# Designing a minibinder against an HTH gntR-type domain-containing protein from Mycoplasmatota

Target sequence: MPDSKLDVFMRIKNHFKSLIEKGAYLEGEPLPSVRNAALDLGVNPNTVQKAYQALESDGLIEILPKKGAYVKAYETSDQHLIDALKHILDELKQKREIDEIIKLIKNYLGGNPL

Starting binder sequence: MLEELARMSDEELAEYLVERQRRAYERRLEAKGVSPEEARERWREVEDFMGRFLGKDRSSFSPEEVKLLSLTFKSKLRNMRRRIAEALQ

Here is the predicted structure of the unmutated complex.
């Protein structure tokens, strides 16, 4: 027998998945609250919550306590930059003292060209 | 500029939101090594999708898609208005 509750769950999940994949949601953007989505769609809040949990399991969003659901995209928004920074810092640590590296970073972020 | 944003209609703020998203989208792609030309091409697909909905050509969307897209844009506008109001405090 068809299950209309499962159908609603899949529609919500696939809608947000498609928007995230297309870039209509950027990393760090909040999804609609579970409450507002349930009200606007006329569906059970548990169905919306389950759809968001499936998106989180797929790695597309992060559900933060007290803050809501936020988009991670296919990759974390800043993780690529953090990974690149870690690589650069690993090379710098071979050539300079840690205190010196910290000073370089603070000076650059304070507007001093390197 | 915050006071100007706070006085915008929903349509004006939606246009501002789309442009803000374009800049963030293109910057993200360029950081990943995508050329500026390719980043603009990829944004054109997003803009076309959003423009069809914002341009009121909703006949290409099913009733369920309209409902979900309306939720999406309403939520984005609400979040933007909240951030503007907080920044004006």
């Amino acid at each position: 027998m068809p299950d209309s509750k499962l159908d609603v769950f899949m529609r919500i999940k696939n809608h947000f998945k498609s928007l995230i994949e297309k870039g209509a949601y950027l990393e760090g953007e909040p999804l609609p609250s579970v409450r507002n989505a349930a009200l606007d769609l006329g569906v059970n809040p548990n169905t919306v919550q389950k759809a968001y949990q499936a998106l989180e399991s797929d790695g597309l969003i992060e559900i933060l306590p007290k803050k809501g659901a936020y988009v991670k995209a296919y990759e974390t928004s800043d993780q690529h930059l953090i990974d690149a920074l870690k690589h650069i810092l690993d090379e710098l640590k071979q050539k300079r003292e840690i205190d010196e590296i910290i000073k370089l970073i603070k000076n650059y972020l304070g507007g001093n060209p390197l | 500029m915050l006071e100007e944003l706070a006085r915008m209609s929903d349509e004006e703020l939606a246009e501002y939101l789309v442009e803000r998203q374009r800049r963030a989208y293109e910057r993200r792609l360029e950081a990943k090594g995508v050329s500026p030309e390719e980043a603009r091409e990829r944004w054109r697909e997003v803009e076309d999708f959003m423009g069809r909905f914002l341009g009121k050509d909703r006949s290409s969307f099913s009733p369920e898609e309209v409902k979900l897209l309306s939720l999406t844009f309403k939520s984005k506008l609400r979040n933007m208005r909240r951030r503007i109001a907080e920044a004006l405090q």

All structures and outcomes here are computed predictions, and none has been confirmed by experiment.

## Binder helices 2 and 4

How would R28V+V46A+T72S+S75Y change the binder's predicted engagement with the target? It weakens it greatly, and the starting design remains the parent, the best design so far. In the parent, binder T72 hydrogen-bonds to target H15 and rests against target L19 and Y25, while binder S75 sits against target P32. Binder R28 and V46 only graze the target. The mutant has no reliable binding pose. Losing threonine's methyl group or crowding P32 with a tyrosine could be responsible, but the replacements cannot be judged separately.

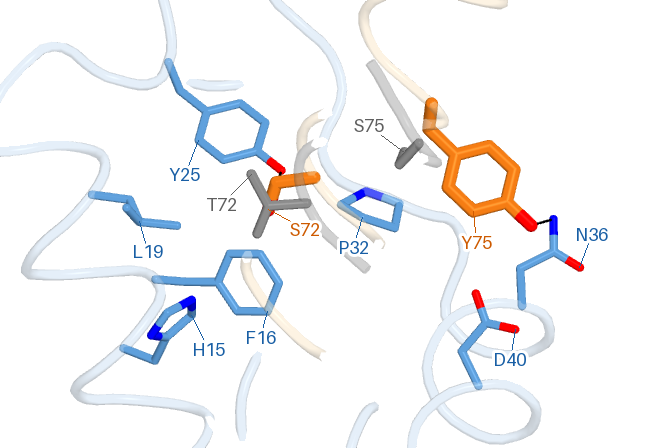
T72S and S75Y near target H15, L19, Y25 and P32, with old side chains gray, new ones orange and target residues blue. Here and below, any dashes link polar atoms that lie close in one sampled model; the text goes by what most predictions agree on, which may be fewer bonds.

Does R28K+K32E+L69M+R83E sacrifice predicted binding strength? No, predicted strength improves, and this mutant becomes the parent. Binder K28 hydrogen-bonds to the backbone of target Y74 and lies against T76, whereas the arginine only brushed E27. Binder E32 gives up the lysine's salt bridge to target E75 and sits near that like charge, but gains a hydrogen bond to the backbone of S77. Binder M69 keeps the contact with target H15, and position 83 stays off the interface. The new hold on the target's loop plausibly outweighs the lost salt bridge.

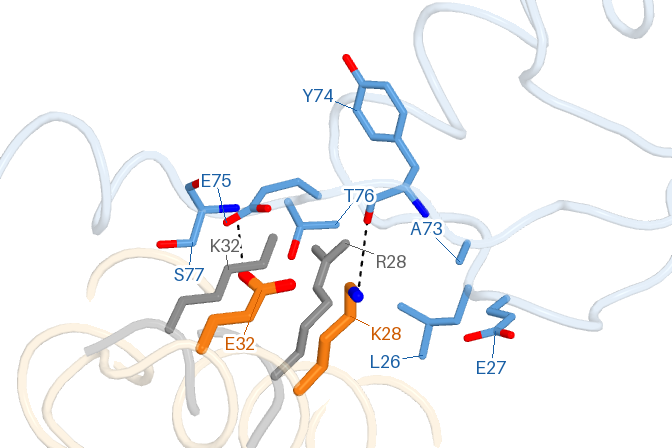
K32E and R28K beside target Y74, E75, T76 and S77.

## Binder helices 2 and 3 and the target's K22

Is there any predicted binding benefit from F49L? Yes, and the replacement is carried forward. The binder's phenylalanine in helix 3 lay against target L19 and K22, while the leucine only skims L19. Its neighbours pick up contacts: binder E45 forms a salt bridge with target K22, and binder V46 also meets that lysine. A smaller but still hydrophobic side chain may leave them room to approach.

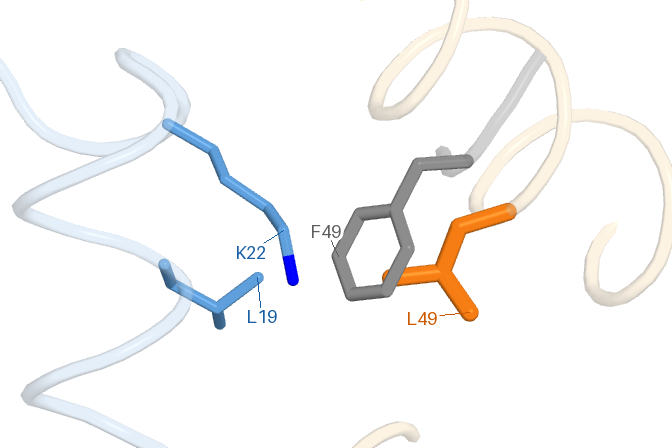
F49L next to target L19 and K22.

Briefly, what does V18M+R20Q+E30R do to predicted binding? It impairs it, so the parent stays. None of these helix 2 positions touches the target consistently, before or after. Elsewhere, binder Q21 loses its packing on target L26, and binder E32 comes close to the like charge of target E75. Any effect is probably indirect.

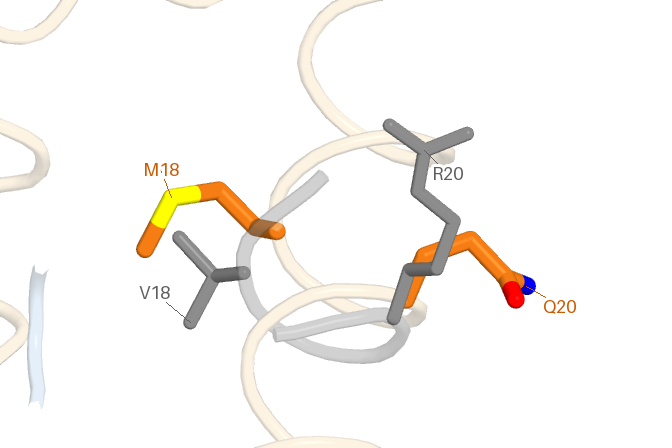
V18M and R20Q, with no target residue near enough to be drawn.

## The target's surface from R11 to L41

Would you expect Q21G+L29F+R42K+L71M to destabilise the binder–target complex? Yes, the complex is likely destabilised, and the parent is kept. Binder M71 retains leucine's contacts with target P32, A37, D40 and L41 and adds F16. However, glycine removes binder Q21's hydrogen bonds to target E29 and the A24 backbone. Binder F29 and K42 lose their predecessors' contacts with target T76, and binder K28 and E32 loosen on the same loop. These losses may outweigh anything methionine offers.

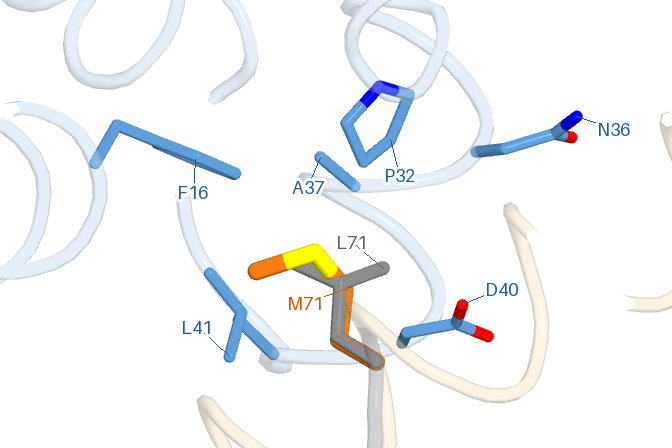
L71M among target F16, P32, A37, D40 and L41.

How would Q21L+E32K+R42Q+L71W alter modelled engagement? It weakens it sharply, leaving no trustworthy pose, so the parent stands. Binder Q21, E32 and R42 all make hydrogen bonds in the parent, the last two to the target's T76–S77 stretch. Leucine cannot reproduce glutamine's bonds, and lysine reverses the charge at 32. Tryptophan may also be too bulky for the site that binder L71 fills.

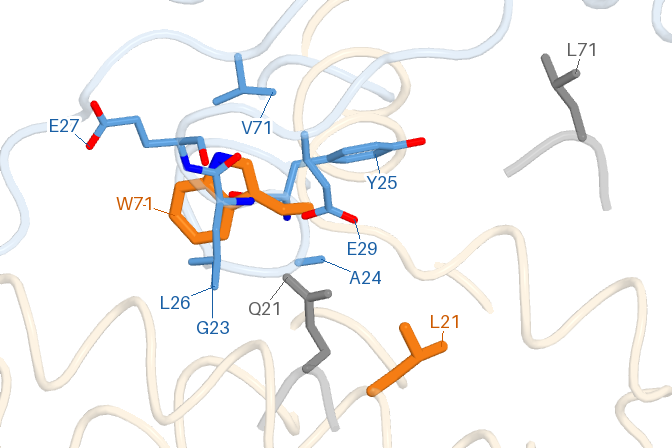
L71W and Q21L laid onto the parent's pose, with target A24, Y25, L26 and E29.

Does E32S+L68T+K74R cost predicted binding strength? Yes, a great deal, and the mutant is dropped. In the parent, binder L68 nestles against target R11, I12, H15 and L41, binder K74 pairs with target D40, and binder E32 bonds to target T76 and S77. No dependable pose emerges for the mutant. Arginine keeps the positive charge, so the shorter side chains at 32 and 68 are the more natural suspects, though neither is tested alone.

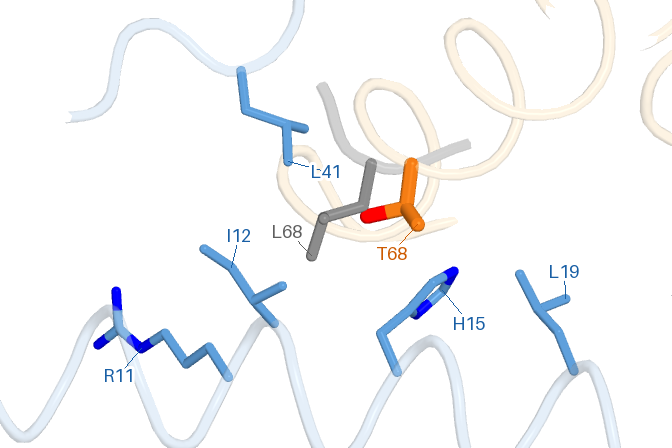
L68T near target R11, I12, H15 and L41.

## The target's T76 and the binder's loop at 54

Does R20Q+L29M+L54P bring any predicted binding benefit? Yes, and this mutant becomes the parent. Binder positions 20 and 54 make no lasting target contact, and M29 touches target T76 less than leucine did. Nearby, binder K28 gains contacts with target L26 and the Y74 backbone, and binder E32 packs against target E75, although binder Q21 loses its hold on target L26 and the A24 backbone. Proline might stiffen the binder's loop at 54, but the contacts do not reveal which replacement helps.

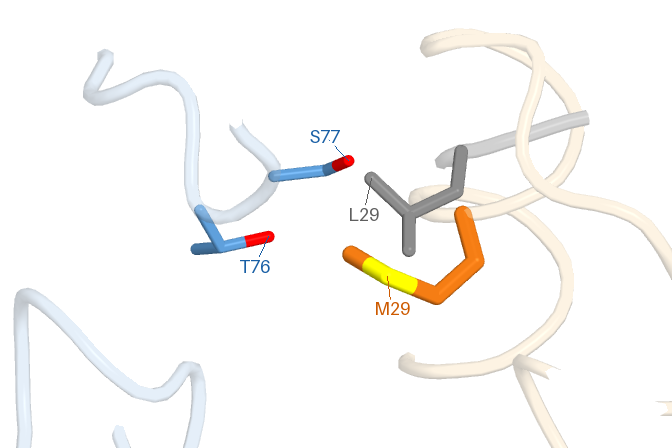
L29M beside target T76 and S77.

## Binder helices 3 and 4 and the target's H15

In brief, how does L49A+M69D+L71A affect predicted binding? It impairs it severely, and the parent is unchanged. In the parent, binder L49 leans on target K22, M69 grazes target H15, and L71 touches target F16, P32, A37, D40 and L41. The mutant cannot be placed with confidence. Two leucines shrink and a methionine becomes charged, which probably strips away too much hydrophobic surface.

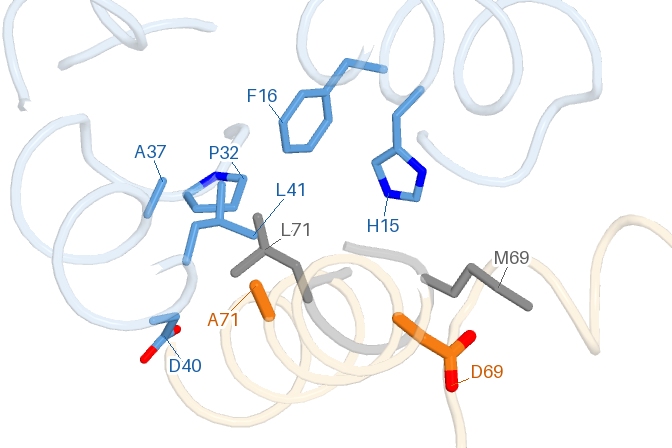
L71A and M69D near target H15, F16, P32, A37, D40 and L41.

Would you expect G33A+L49D+T72N to destabilise the complex? Yes, it is likely much less stable, so the parent stays. Locally the contacts look attractive. Binder D49 forms a salt bridge with target K22, and binder N72 keeps threonine's hydrogen bond to target Y25 while adding one to H15. Yet binder A33 loses glycine's faint touch on target Q79, and binder K28 lets go of target Y74 and T76. Both new polar side chains also lie against target L19, where shedding water may cost more than their bonds repay.

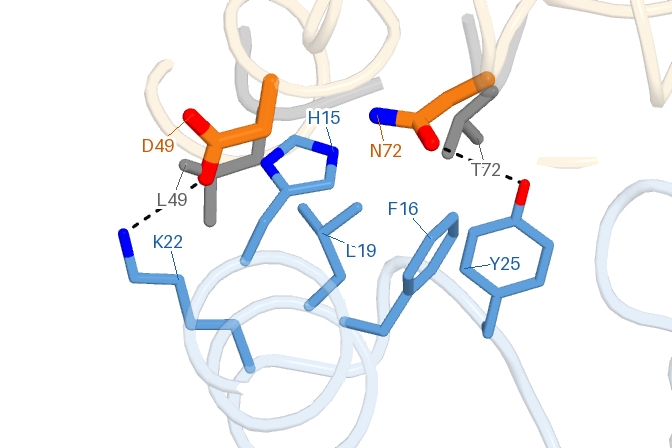
T72N and L49D beside target H15, L19, K22 and Y25.

How would L68D change predicted engagement? It weakens it drastically, and the leucine is retained. Binder L68 packs against target R11, H15 and L41, with a backbone hydrogen bond to H15. Aspartate alone is enough to leave no credible pose. Although target R11 offers an opposite charge, the site appears to need leucine's nonpolar surface, and a short carboxylate would be costly to bury there.

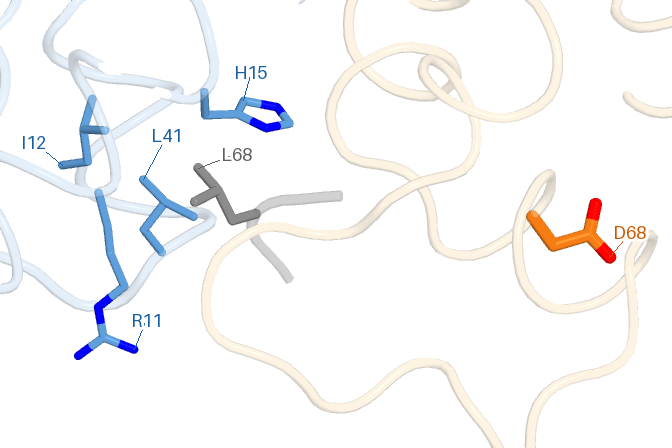
L68D laid onto the parent's pose, near target R11, I12, H15 and L41.

Does T72Y+K74Y+R78L sacrifice modelled binding strength? Yes, heavily, and the parent is kept. Binder K74 and R78 both form salt bridges with target D40 in the parent, while binder T72 hydrogen-bonds to target Y25. The mutant removes both positive charges and puts a large ring in threonine's place. Either change could explain why no convincing pose is found.

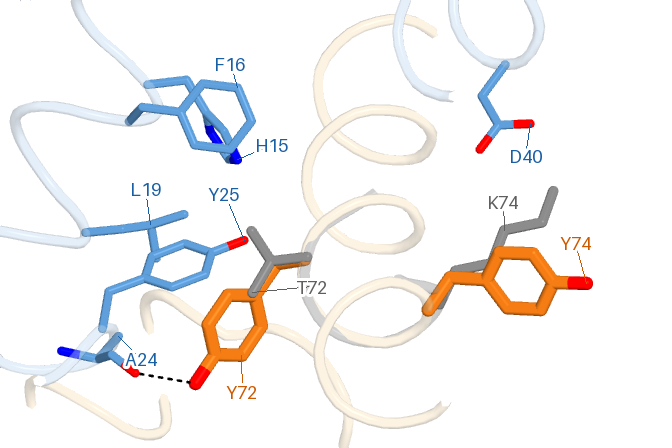
T72Y and K74Y near target H15, L19, Y25 and D40.

Is any binding benefit predicted from Q21N+V34S+L68F? None: it is a major liability, with no reliable pose, and is discarded. Binder Q21 hydrogen-bonds to target E29 in the parent, and the shorter asparagine may not reach. Binder V34 only brushes target S77. Phenylalanine keeps position 68 hydrophobic, but its rigid ring may fit poorly among target R11, H15 and L41.

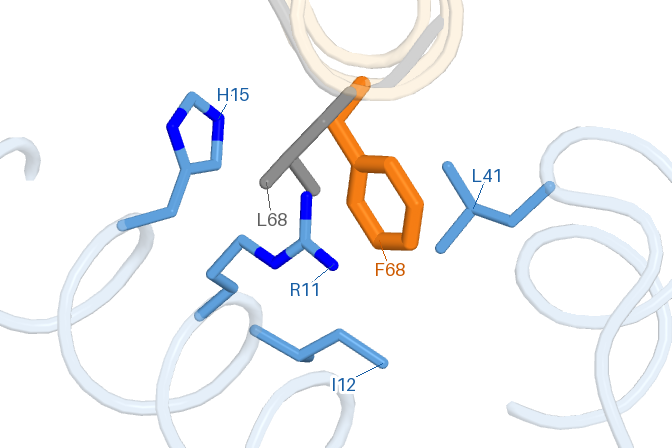
L68F laid onto the parent's pose, near target R11, I12, H15 and L41.

## The target's D40 and its two flanking loops

Briefly, what happens to predicted binding with K28M+E32S+R78N? It is badly impaired, so the parent remains. Binder K28 held target L26, Y74 and T76, whereas methionine only skims K22 and G23. Binder S32 keeps none of glutamate's contacts with target E75, T76 and S77, and binder N78 loses arginine's contacts with target N36 and D40. Long, charged side chains seem to supply reach and bonding that these replacements lack.

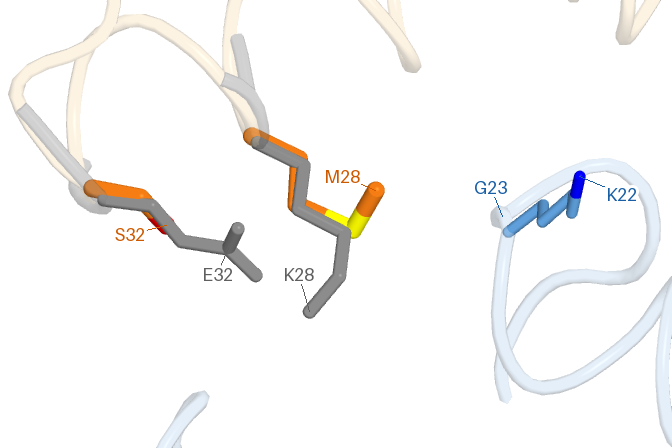
E32S and K28M, with the parent laid onto the mutant's pose near target K22 and G23.

Would you expect L71A to destabilise the complex? Yes, the predicted loss of stability is large, and leucine stays. Binder A71 still touches target D40 and L41 but no longer reaches F16, P32 or A37. Binder T72 also switches its hydrogen bond from target Y25 to H15. This single replacement suggests that filling the largely nonpolar pocket is central to the interface.

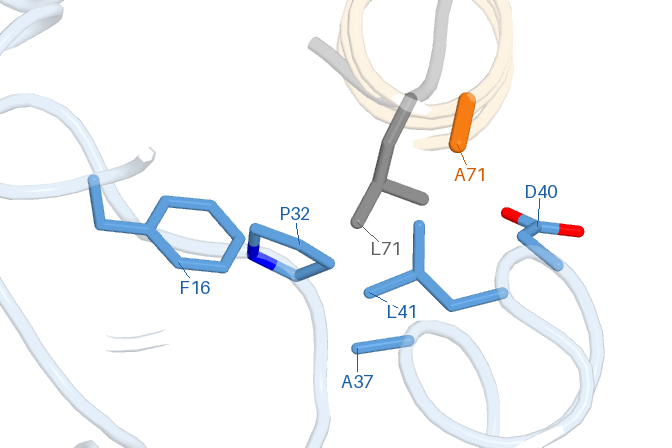
L71A among target F16, P32, A37, D40 and L41.

How would E32D+E45M+K67Y+R78E affect computed engagement? It weakens it greatly, giving no dependable pose, and the parent stands. Aspartate shortens the side chain with which binder E32 reaches target T76 and S77. Methionine cannot keep binder E45's salt bridge to target K22, and tyrosine changes the shape that binder K67 presents to target L41. Glutamate at 78 would face target D40 with a like charge. Any of these could contribute.

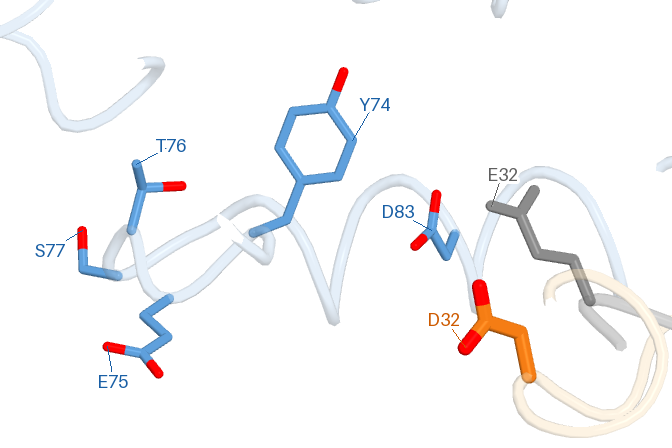
E32D beside target Y74, E75, T76 and S77.

Does A24L+L49Q+R78Q give up predicted binding strength? Yes, by a wide margin, so the parent is retained. Binder L24 packs more fully on target L26 than alanine did, and binder Q49 meets target L19 where leucine met K22. Binder Q78 loses arginine's contact with target N36 and its salt bridge to D40, while binder L71 slips away from target F16. The lost charge pair is a plausible cause, though it is not isolated.

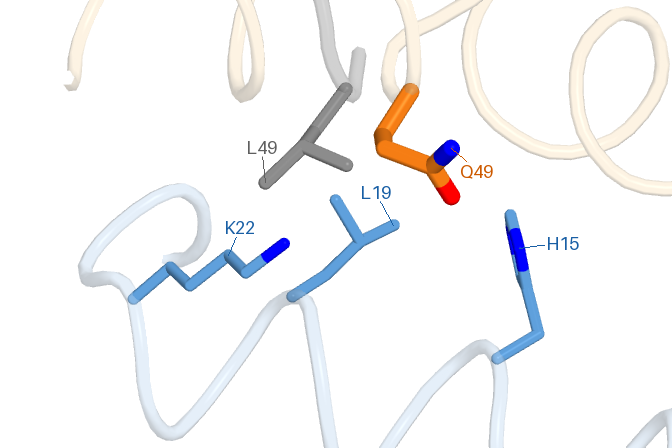
L49Q near target H15, L19 and K22.

Is there any predicted binding benefit from K74Y? None: it is a serious liability, and lysine stays. Binder K74 packs against target D40 and forms a salt bridge with it, while tyrosine makes no lasting contact. Binder L71 again loses target F16. Binder R78 is still present, so one positive charge near D40 appears insufficient to make up for this replacement.

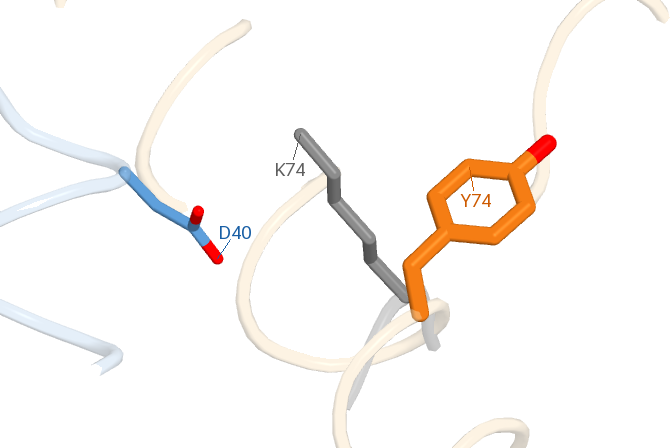
K74Y beside target D40.

## What this target wants from a binder

The best design combines R28K+K32E+L69M+R83E, F49L and R20Q+L29M+L54P. Its predicted binding is far better than the starting design's, and its interface is modelled with confidence.

Final binder sequence: MLEELARMSDEELAEYLVEQQRRAYERKMEAEGVSPEEARERWREVEDLMGRFPGKDRSSFSPEEVKLMSLTFKSKLRNMRREIAEALQ

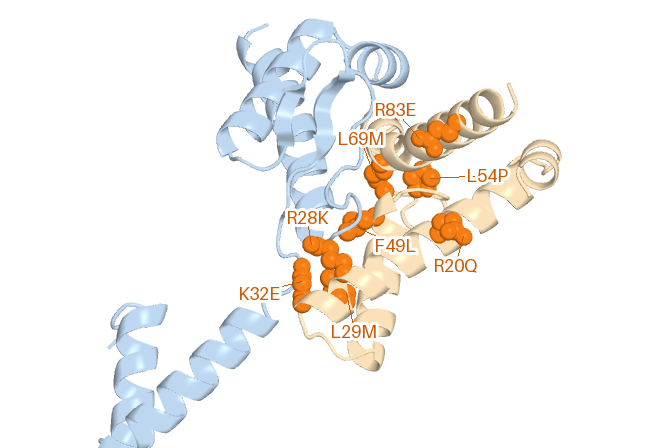
The final complex, with the target pale blue, the binder pale orange and side chains that differ from the start as orange spheres.

The predictions favor a helix 4 with two leucines: binder L68 against target R11, H15 and L41, and binder L71 in the pocket of target F16, P32, A37 and L41. They also favor binder K74 paired with target D40. Single replacements support all three. Evidence from combined replacements points to binder R78 at D40 as well, and to small side chains at binder T72 and S75.

Around this core, the predictions favor binder K28 and E32 bonding to the target's Y74–S77 loop, and binder Q21 bonding to target E29. In helix 3 they prefer leucine to phenylalanine at 49, with binder E45 pairing with target K22.

They argue against a charge at binder position 68, a much smaller side chain at 71 and the loss of positive charge beside target D40. Bulky aromatics along helix 4 and short or polar substitutes at 32 and 49 also appear only in mutants predicted to bind less well, though mostly alongside other replacements.